# An antibody Fv against a Burkholderia cupin domain-containing protein

The binder covered a patch of loops and strands on a cupin domain-containing protein from Burkholderia, where isoleucine, proline and aromatic side chains lie among lysines and glutamates. All structures and binding effects were computed, not measured.

Target: MTENSIPTTKPSDIFDLKTGIFNLLPKSGVVKVVNELPHEKNPIHFHENEETLLILEGSLKLYWQDQESELFVEAHPGEKIFLPKGIPHYSEAGDSGCFYLITDRFVE

Starting Fv: VH: EVQLVESGGGLVKPGGSLRLSCAASGYTFTKYMLHWVRQAPGKGLEWIGYIVPLTGHTHYNEKFKTRFTISVDKAKNSAYLQMNSLRAEDTAVYYCTRGDEDSIMLAYWGQGTLVTVSS VL: DIQMTQSPSSLSASVGDRVTITCRASEDVSQFVAWYQQKPGKVPKLLIYDADNLETGVPSRFSGTGSGTDYTLTISSLQPEDVATYFCQQSWSFSATFGQGTKLEIK

Co-folded model of the target and the binder:
Amino acid sequence: MTENSIPTTKPSDIFDLKTGIFNLLPKSGVVKVVNELPHEKNPIHFHENEETLLILEGSLKLYWQDQESELFVEAHPGEKIFLPKGIPHYSEAGDSGCFYLITDRFVE
Amino acid sequence: EVQLVESGGGLVKPGGSLRLSCAASGYTFTKYMLHWVRQAPGKGLEWIGYIVPLTGHTHYNEKFKTRFTISVDKAKNSAYLQMNSLRAEDTAVYYCTRGDEDSIMLAYWGQGTLVTVSS
Amino acid sequence: DIQMTQSPSSLSASVGDRVTITCRASEDVSQFVAWYQQKPGKVPKLLIYDADNLETGVPSRFSGTGSGTDYTLTISSLQPEDVATYFCQQSWSFSATFGQGTKLEIK
């Protein structure tokens, strides 16, 4: 089992939109700005490419399946979620919703 | 156009094994989950599990996970269902299905292949 | 796994009738419910996704509603070609659990 094959979180010192966009901007790809209402849900899906999420406000809980266990990470303002390609996951915004950035790298 | 074609069904004795195939075409095989669903004669739909062809990640209905295995061959754009220790109640039409983009709803279905488990 | 319970198990109605079929999830699925139609001898066909969105090419007499654990498929004016078994399915979590089905017949 490799650690690059599961979602992880990491703290950052980035709490504002402008700094977040510049930090997340890929050489080729997009940065999306997302606002979700309290308890807003995203159903199970996966992505072809790695994604990095940066939480600026609220919180986000992201779930995936690992063999027989449902696992999750939860991220708060200033934290990033690193999401490997091809990992089915679903997510739910916290009690205050979630305002966050997503970088989606284009395949070179 | 998206096409899913199942094959490999047939008659098998209880306790036996069978491998079903699903040939996919008309789309990029690695962009979507592929699911197996079965339907016993006169009964409803029963989800078996999925595979993510890009990475090989699988998830199974608890009922089947000790006996059934889903795999892919990306070079052949094909998915497989290996069924072991078959029982009479496994008699069903087996479908492969594909989710839609960014969703697990099953928008595309194959024609199904019949598996009969009988002495 | 999330259980999906449909009601009724079977239903007989006349052409032109308004038909409703309900589906109850064992826990909140937040409108991530799909409905499928399976006509006799055919493969299942997606009708409605995310509780209330009509799939392309599906007649407008079909509609879906619901929230939380309770979801409904409605046919506003039943047509002869609507004879089928209808299934709900939760599309929220990792398991794609189906309801047991509702068999619809014409009187």

Numbering is sequential along each chain. Each variant was built on the best design so far, the incumbent, and compared with it.

## The light-chain loops and CDR-H1

Predicted binding under heavy-chain L54->H and light-chain F94->M was severely impaired. L54 had rested on target E48 and K85, and F94 on a broad patch including target I44, W64, P88 and Y90. The variant could not be placed reliably, so lost aromatic packing is only a possible cause.

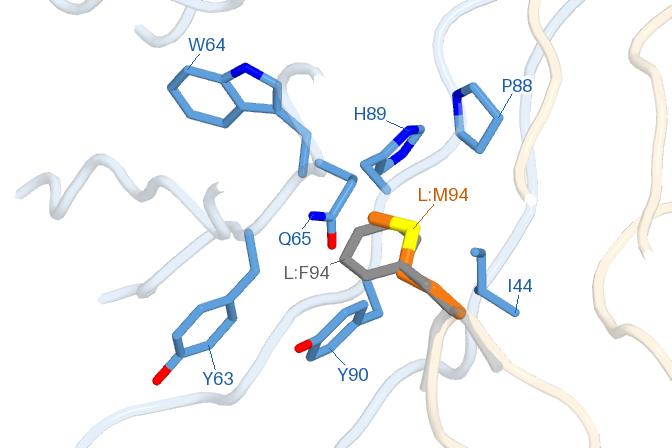
Light-chain F94->M near target I44, W64, P88 and Y90, with the old side chain gray, the new one orange and the target blue. In every panel, a dashed line is a polar contact in that particular model; the text goes by what most predictions agree on, which may be fewer bonds.

Next came heavy-chain Y32->M with light-chain S91->D, which worsened modelled binding. Y32 had only grazed target F46, and S91 target P43 and I44. No dependable complex emerged, though a carboxylate beside those nonpolar residues may have been costly.

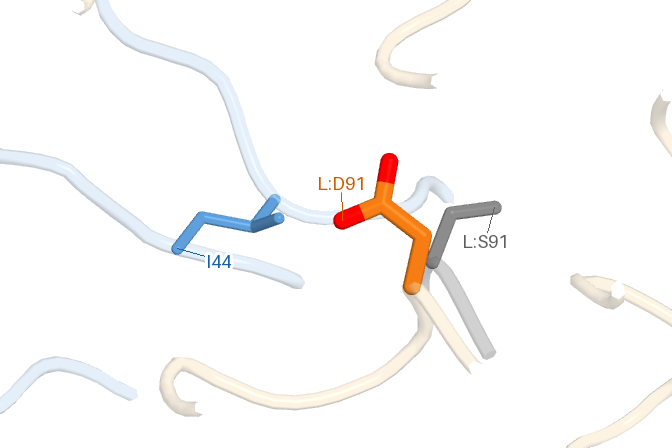
Light-chain S91->D beside target I44.

Owing to heavy-chain T30->R and D102->E with light-chain S30->Q, the predicted complex weakened. R30 gained a salt bridge to target E48, E102 stayed peripheral, and Q30 hydrogen-bonded to the backbone of target H39 and K41. However, light-chain D28 lost its salt bridge to target K41, which may have outweighed the gains.

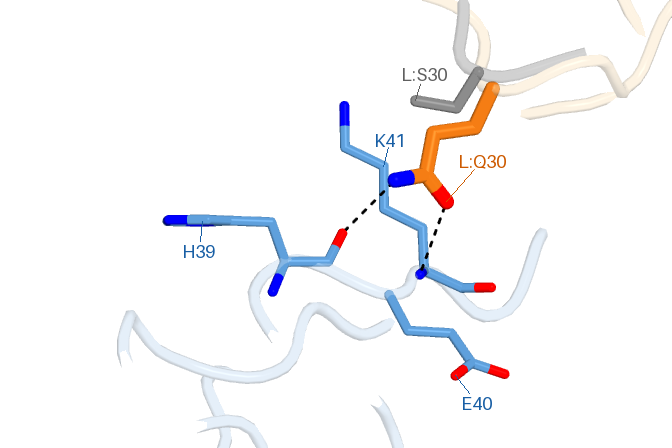
Light-chain S30->Q with target H39, E40 and K41.

The variant with heavy-chain K31->R and light-chain S30->F and F94->I was predicted to be a far worse binder than the incumbent. It replaced a lysine lying against target E48, a serine hydrogen-bonded to target K41, and the broadly packed CDR-L3 phenylalanine. Its placement was uncertain, and no single mutation could be blamed.

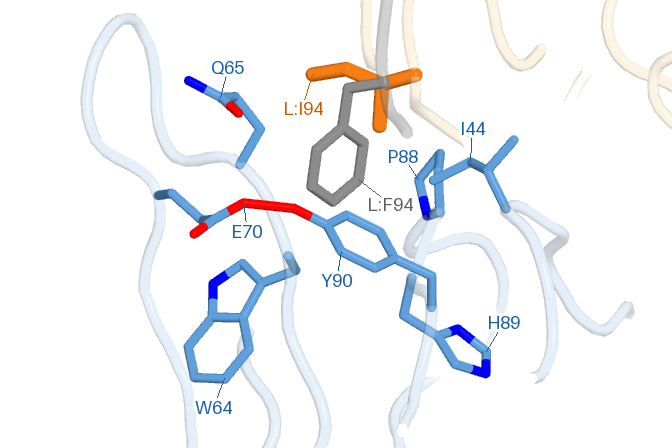
Light-chain F94->I among target I44, W64, P88 and Y90.

Once light-chain S91->A was introduced, the computed interaction persisted about as before. Alanine, like serine, only brushed target P43 and I44, suggesting that the hydroxyl added little here. Heavy-chain L54 lost contact with target K85, and the starting design remained the incumbent.

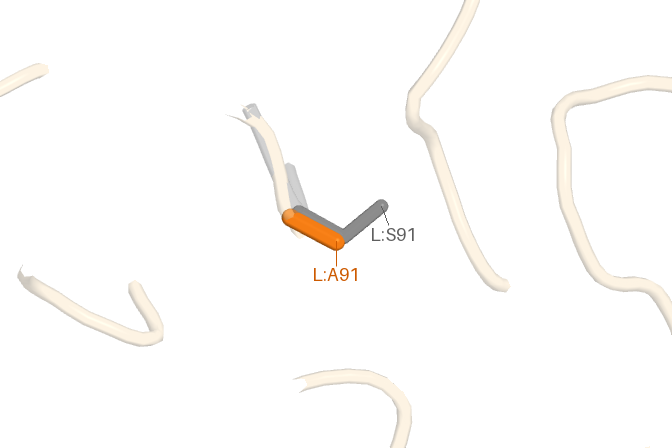
Light-chain S91->A, with no target residue near enough to draw.

## CDR-H2 at target I87

Predicted binding under heavy-chain H57->I was improved. Histidine had touched target I87, whereas isoleucine reached both I87 and P88. A branched hydrocarbon probably suited this nonpolar stretch of loop better than a polar ring did. The mutation was carried forward.

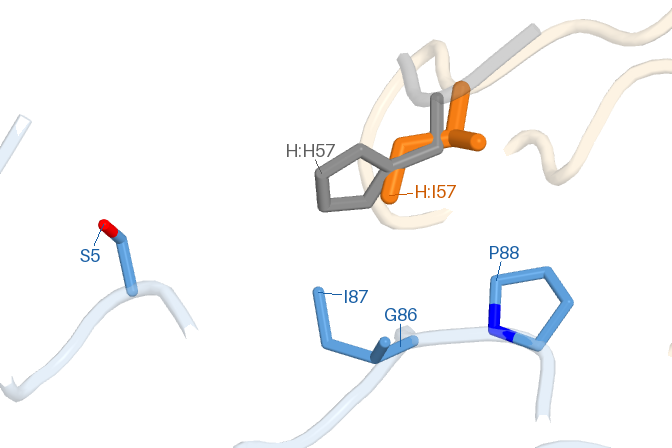
Heavy-chain H57->I with target G86, I87 and P88.

## CDR-H3 and its neighbours along target K41 to E48

Heavy-chain S103->P with light-chain S30->G left modelled binding about level. Proline settled against target I44 and H45, where serine had only skimmed H45. Glycine gave up the hydrogen bond to target K41, and the salt bridge from light-chain D28 also went. Gain and loss may have cancelled, and the pair was not kept.

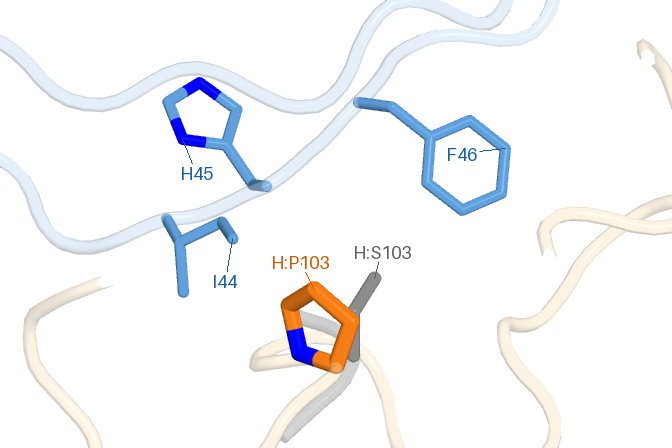
Heavy-chain S103->P with target I44, H45 and F46.

With heavy-chain S103->Y and light-chain F32->V, the predicted complex stayed about as strong. The tyrosine found no lasting partner, while the smaller valine retained target P43 but not K41. Among other shifts, heavy-chain H59 gained a hydrogen bond to target Q65 and light-chain F94 left target P88. Neither mutation was adopted.

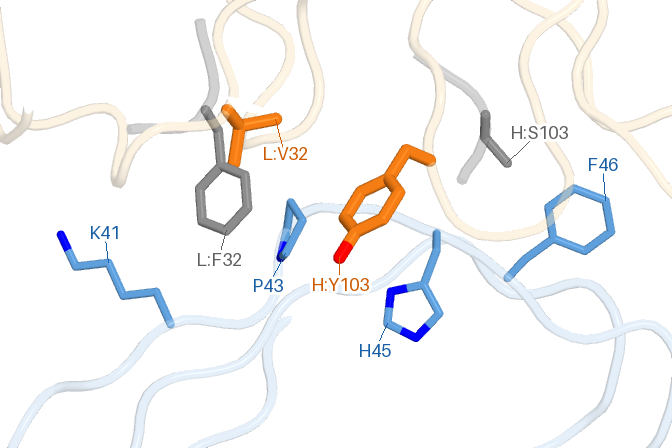
Light-chain F32->V and heavy-chain S103->Y with target K41, P43, H45 and F46.

The light-chain W92->Y variant was computed to be about as good a binder as the incumbent, which stayed in place. Tyrosine covered target K41, N42, P43 and Y90 as tryptophan had, and kept the main-chain hydrogen bond to target I44, so the indole seemed dispensable. Target K41 traded a hydrogen bond with light-chain S30 for one with light-chain D28.

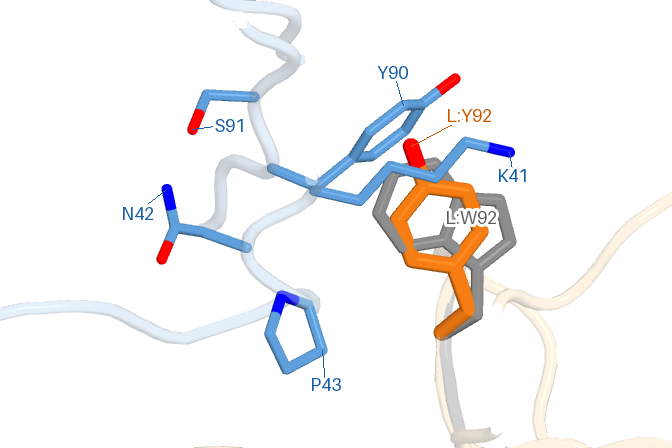
Light-chain W92->Y against target K41, N42, P43 and Y90.

Once heavy-chain T30->S, K31->S and D102->G were introduced, the predicted interaction strengthened. The hydrogen bond to target E48 passed from position 30 to S31. Where D102 had hardly reached target I44 and H45, G102 made a backbone-to-backbone hydrogen bond with target F46. Glycine's flexibility may have allowed this, but its share was not isolated. All three were carried forward.

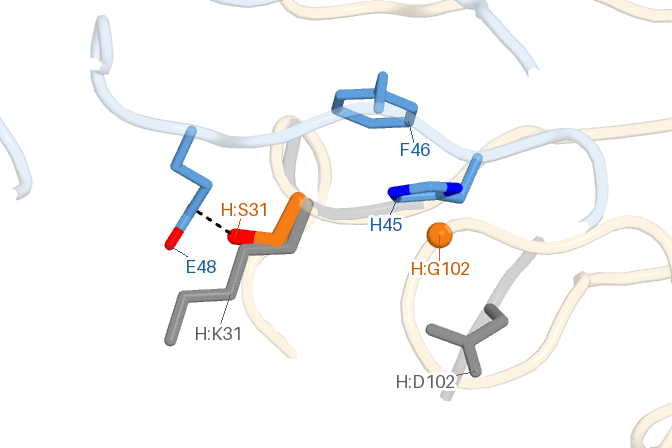
Heavy-chain D102->G and K31->S with target H45, F46 and E48.

On this incumbent, modelled binding under light-chain S91->A was impaired. Both residues again only brushed target P43 and I44, so the contacts did not explain the decline. A mutation that is neutral in one background need not be so in another.

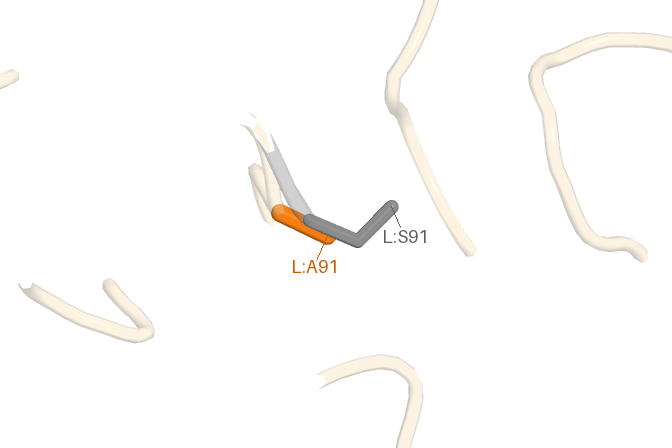
Light-chain S91->A, with no target residue within drawing range.

## Side chains around target P43, I44 and P88

Next came heavy-chain M33->H, which greatly worsened predicted binding. This CDR-H1 methionine had spanned target I44, F46 and P88, whereas histidine lay against H45 and F46. Light-chain F94 also lost target P88. A rigid, polar ring probably could not fill the space as the flexible, nonpolar chain had.

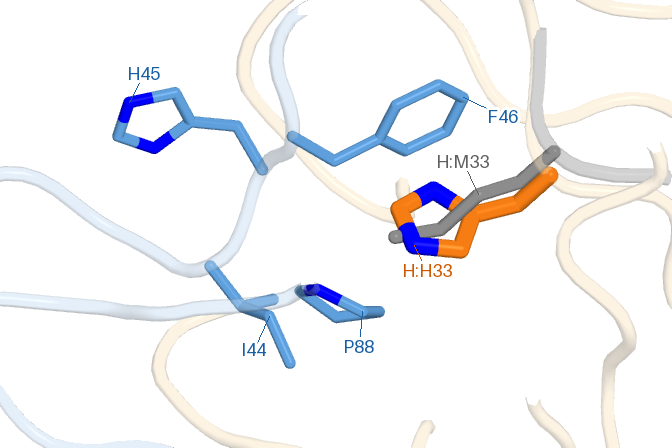
Heavy-chain M33->H with target I44, H45, F46 and P88.

Owing to heavy-chain G102->V and S103->Y with light-chain F94->Y, the computed complex weakened sharply. V102 lost the backbone bond to target F46, and Y94 retained only target Q65 from the phenylalanine's broad patch. Either loss could have mattered, and the new contact between Y103 and target P43 did not compensate.

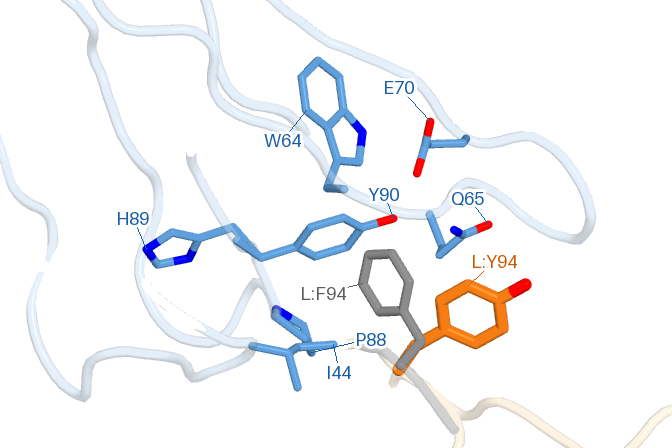
Light-chain F94->Y among target I44, W64, Q65, P88 and Y90.

The heavy-chain Y50->E variant was predicted to be a worse binder than the incumbent. The CDR-H2 tyrosine had leaned on target P88, while glutamate made no stable contact, and light-chain F94 lost target E70. Aromatic rings pack well against proline, and a carboxylate was probably a poor substitute.

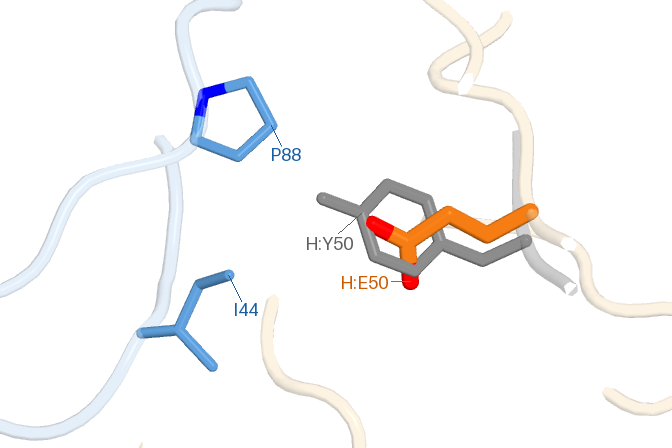
Heavy-chain Y50->E near target I44 and P88.

Once light-chain F32->M was introduced, the modelled interaction weakened. Both CDR-L1 side chains touched target P43, and light-chain F94 even gained target H89. The contacts offered no explanation, and valine had earlier been tolerated here alongside another mutation.

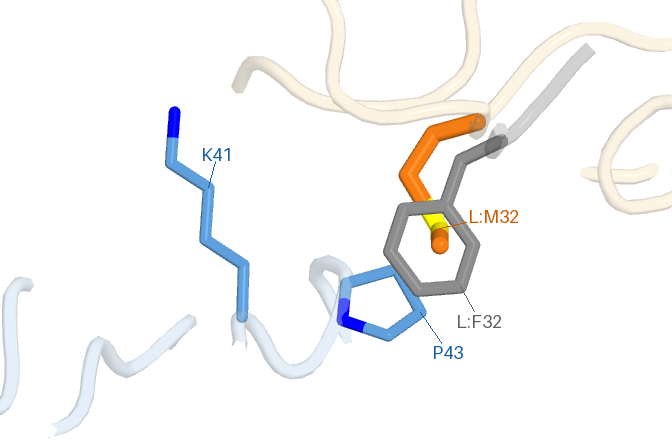
Light-chain F32->M near target K41 and P43.

Predicted binding under heavy-chain S103->G and light-chain W92->L was improved. Leucine kept target K41, P43 and the main-chain bond to I44, but released N42 and Y90. G103 only grazed target I44 and H45, and light-chain S30 lost its hydrogen bond to target K41. These contacts did not account for the gain, though smaller residues may have let the loops settle more easily. Both mutations were carried forward.

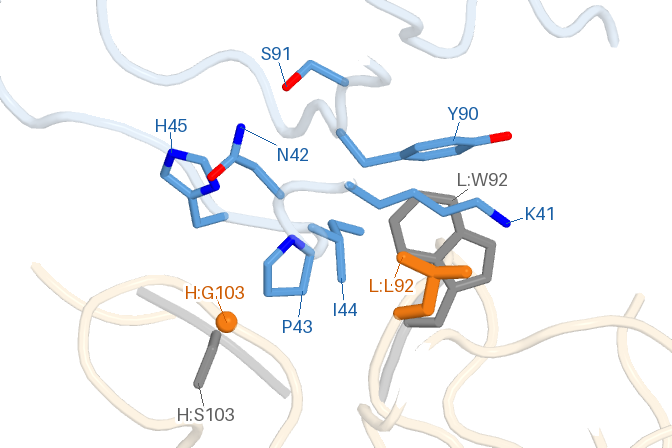
Light-chain W92->L and heavy-chain S103->G with target K41, P43, I44, H45 and Y90.

## CDR-H2 at target K85 and G86

Heavy-chain L54->R and G103->H with light-chain S30->E greatly worsened computed binding. L54 had lain against target E48 and K85, while the other two positions were marginal contacts. No trustworthy structure resulted, so repulsion between arginine and target K85 remains a guess.

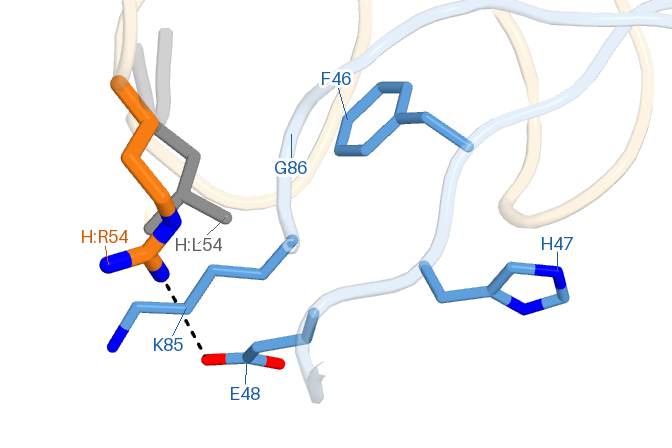
Heavy-chain L54->R near target F46, E48, K85 and G86.

Owing to heavy-chain T55->R with light-chain S30->T and S93->G, the predicted complex weakened severely. T55 had hydrogen-bonded to the backbone of target G86, whereas arginine bonded to that of K85 and lay along G86 and I87. Light-chain T30 met target K41, and G93 lost a faint touch on target Y90. Losing the short threonine anchor or loosening CDR-L3 may have hurt, but the contacts gave no clear cause.

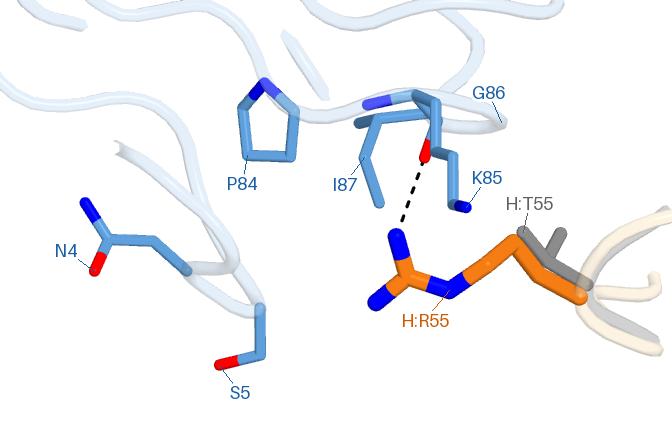
Heavy-chain T55->R with target K85, G86 and I87.

## The whole interface

The best design carried heavy-chain T30->S, K31->S, H57->I, D102->G and S103->G with light-chain W92->L, and was predicted to bind far better than the start, with a confidently modelled interface.

Final Fv: VH: EVQLVESGGGLVKPGGSLRLSCAASGYTFSSYMLHWVRQAPGKGLEWIGYIVPLTGITHYNEKFKTRFTISVDKAKNSAYLQMNSLRAEDTAVYYCTRGDEGGIMLAYWGQGTLVTVSS VL: DIQMTQSPSSLSASVGDRVTITCRASEDVSQFVAWYQQKPGKVPKLLIYDADNLETGVPSRFSGTGSGTDYTLTISSLQPEDVATYFCQQSLSFSATFGQGTKLEIK

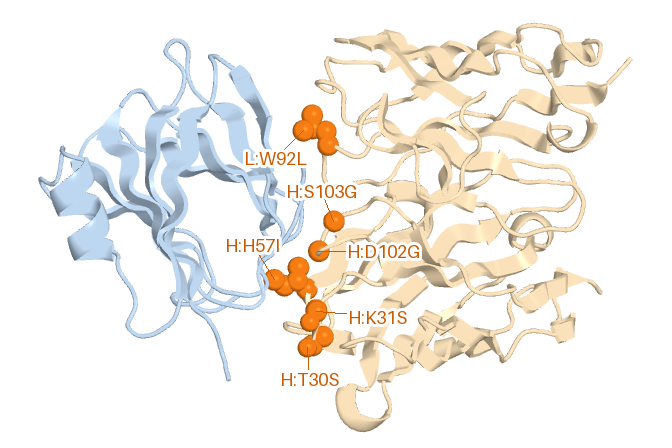
The final complex, with the target pale blue, the binder pale orange and side chains that differ from the start as orange spheres.

The predictions favored a nonpolar core over target I44, F46, I87 and P88: flexible M33, aromatic Y50 and branched V52 and I57 on the heavy chain, with light-chain F94 extending to target W64 and Y90. They also favored main-chain hydrogen bonds from heavy-chain G102 to target F46 and from light-chain position 92 to target I44, where leucine served without a ring. At the rim, the best design used short hydroxyl side chains, heavy-chain S31 for target E48 and T55 for target G86, and kept a salt bridge from heavy-chain K65 to target E68.

The predictions disfavored the polar or charged replacements tried at heavy-chain M33 and Y50. Every variant that replaced light-chain F94 or heavy-chain L54, or added arginine at the rim, also fared worse, although each carried other mutations. Overall, they favored keeping the nonpolar core intact and the side chains of the CDR-H3 tip small.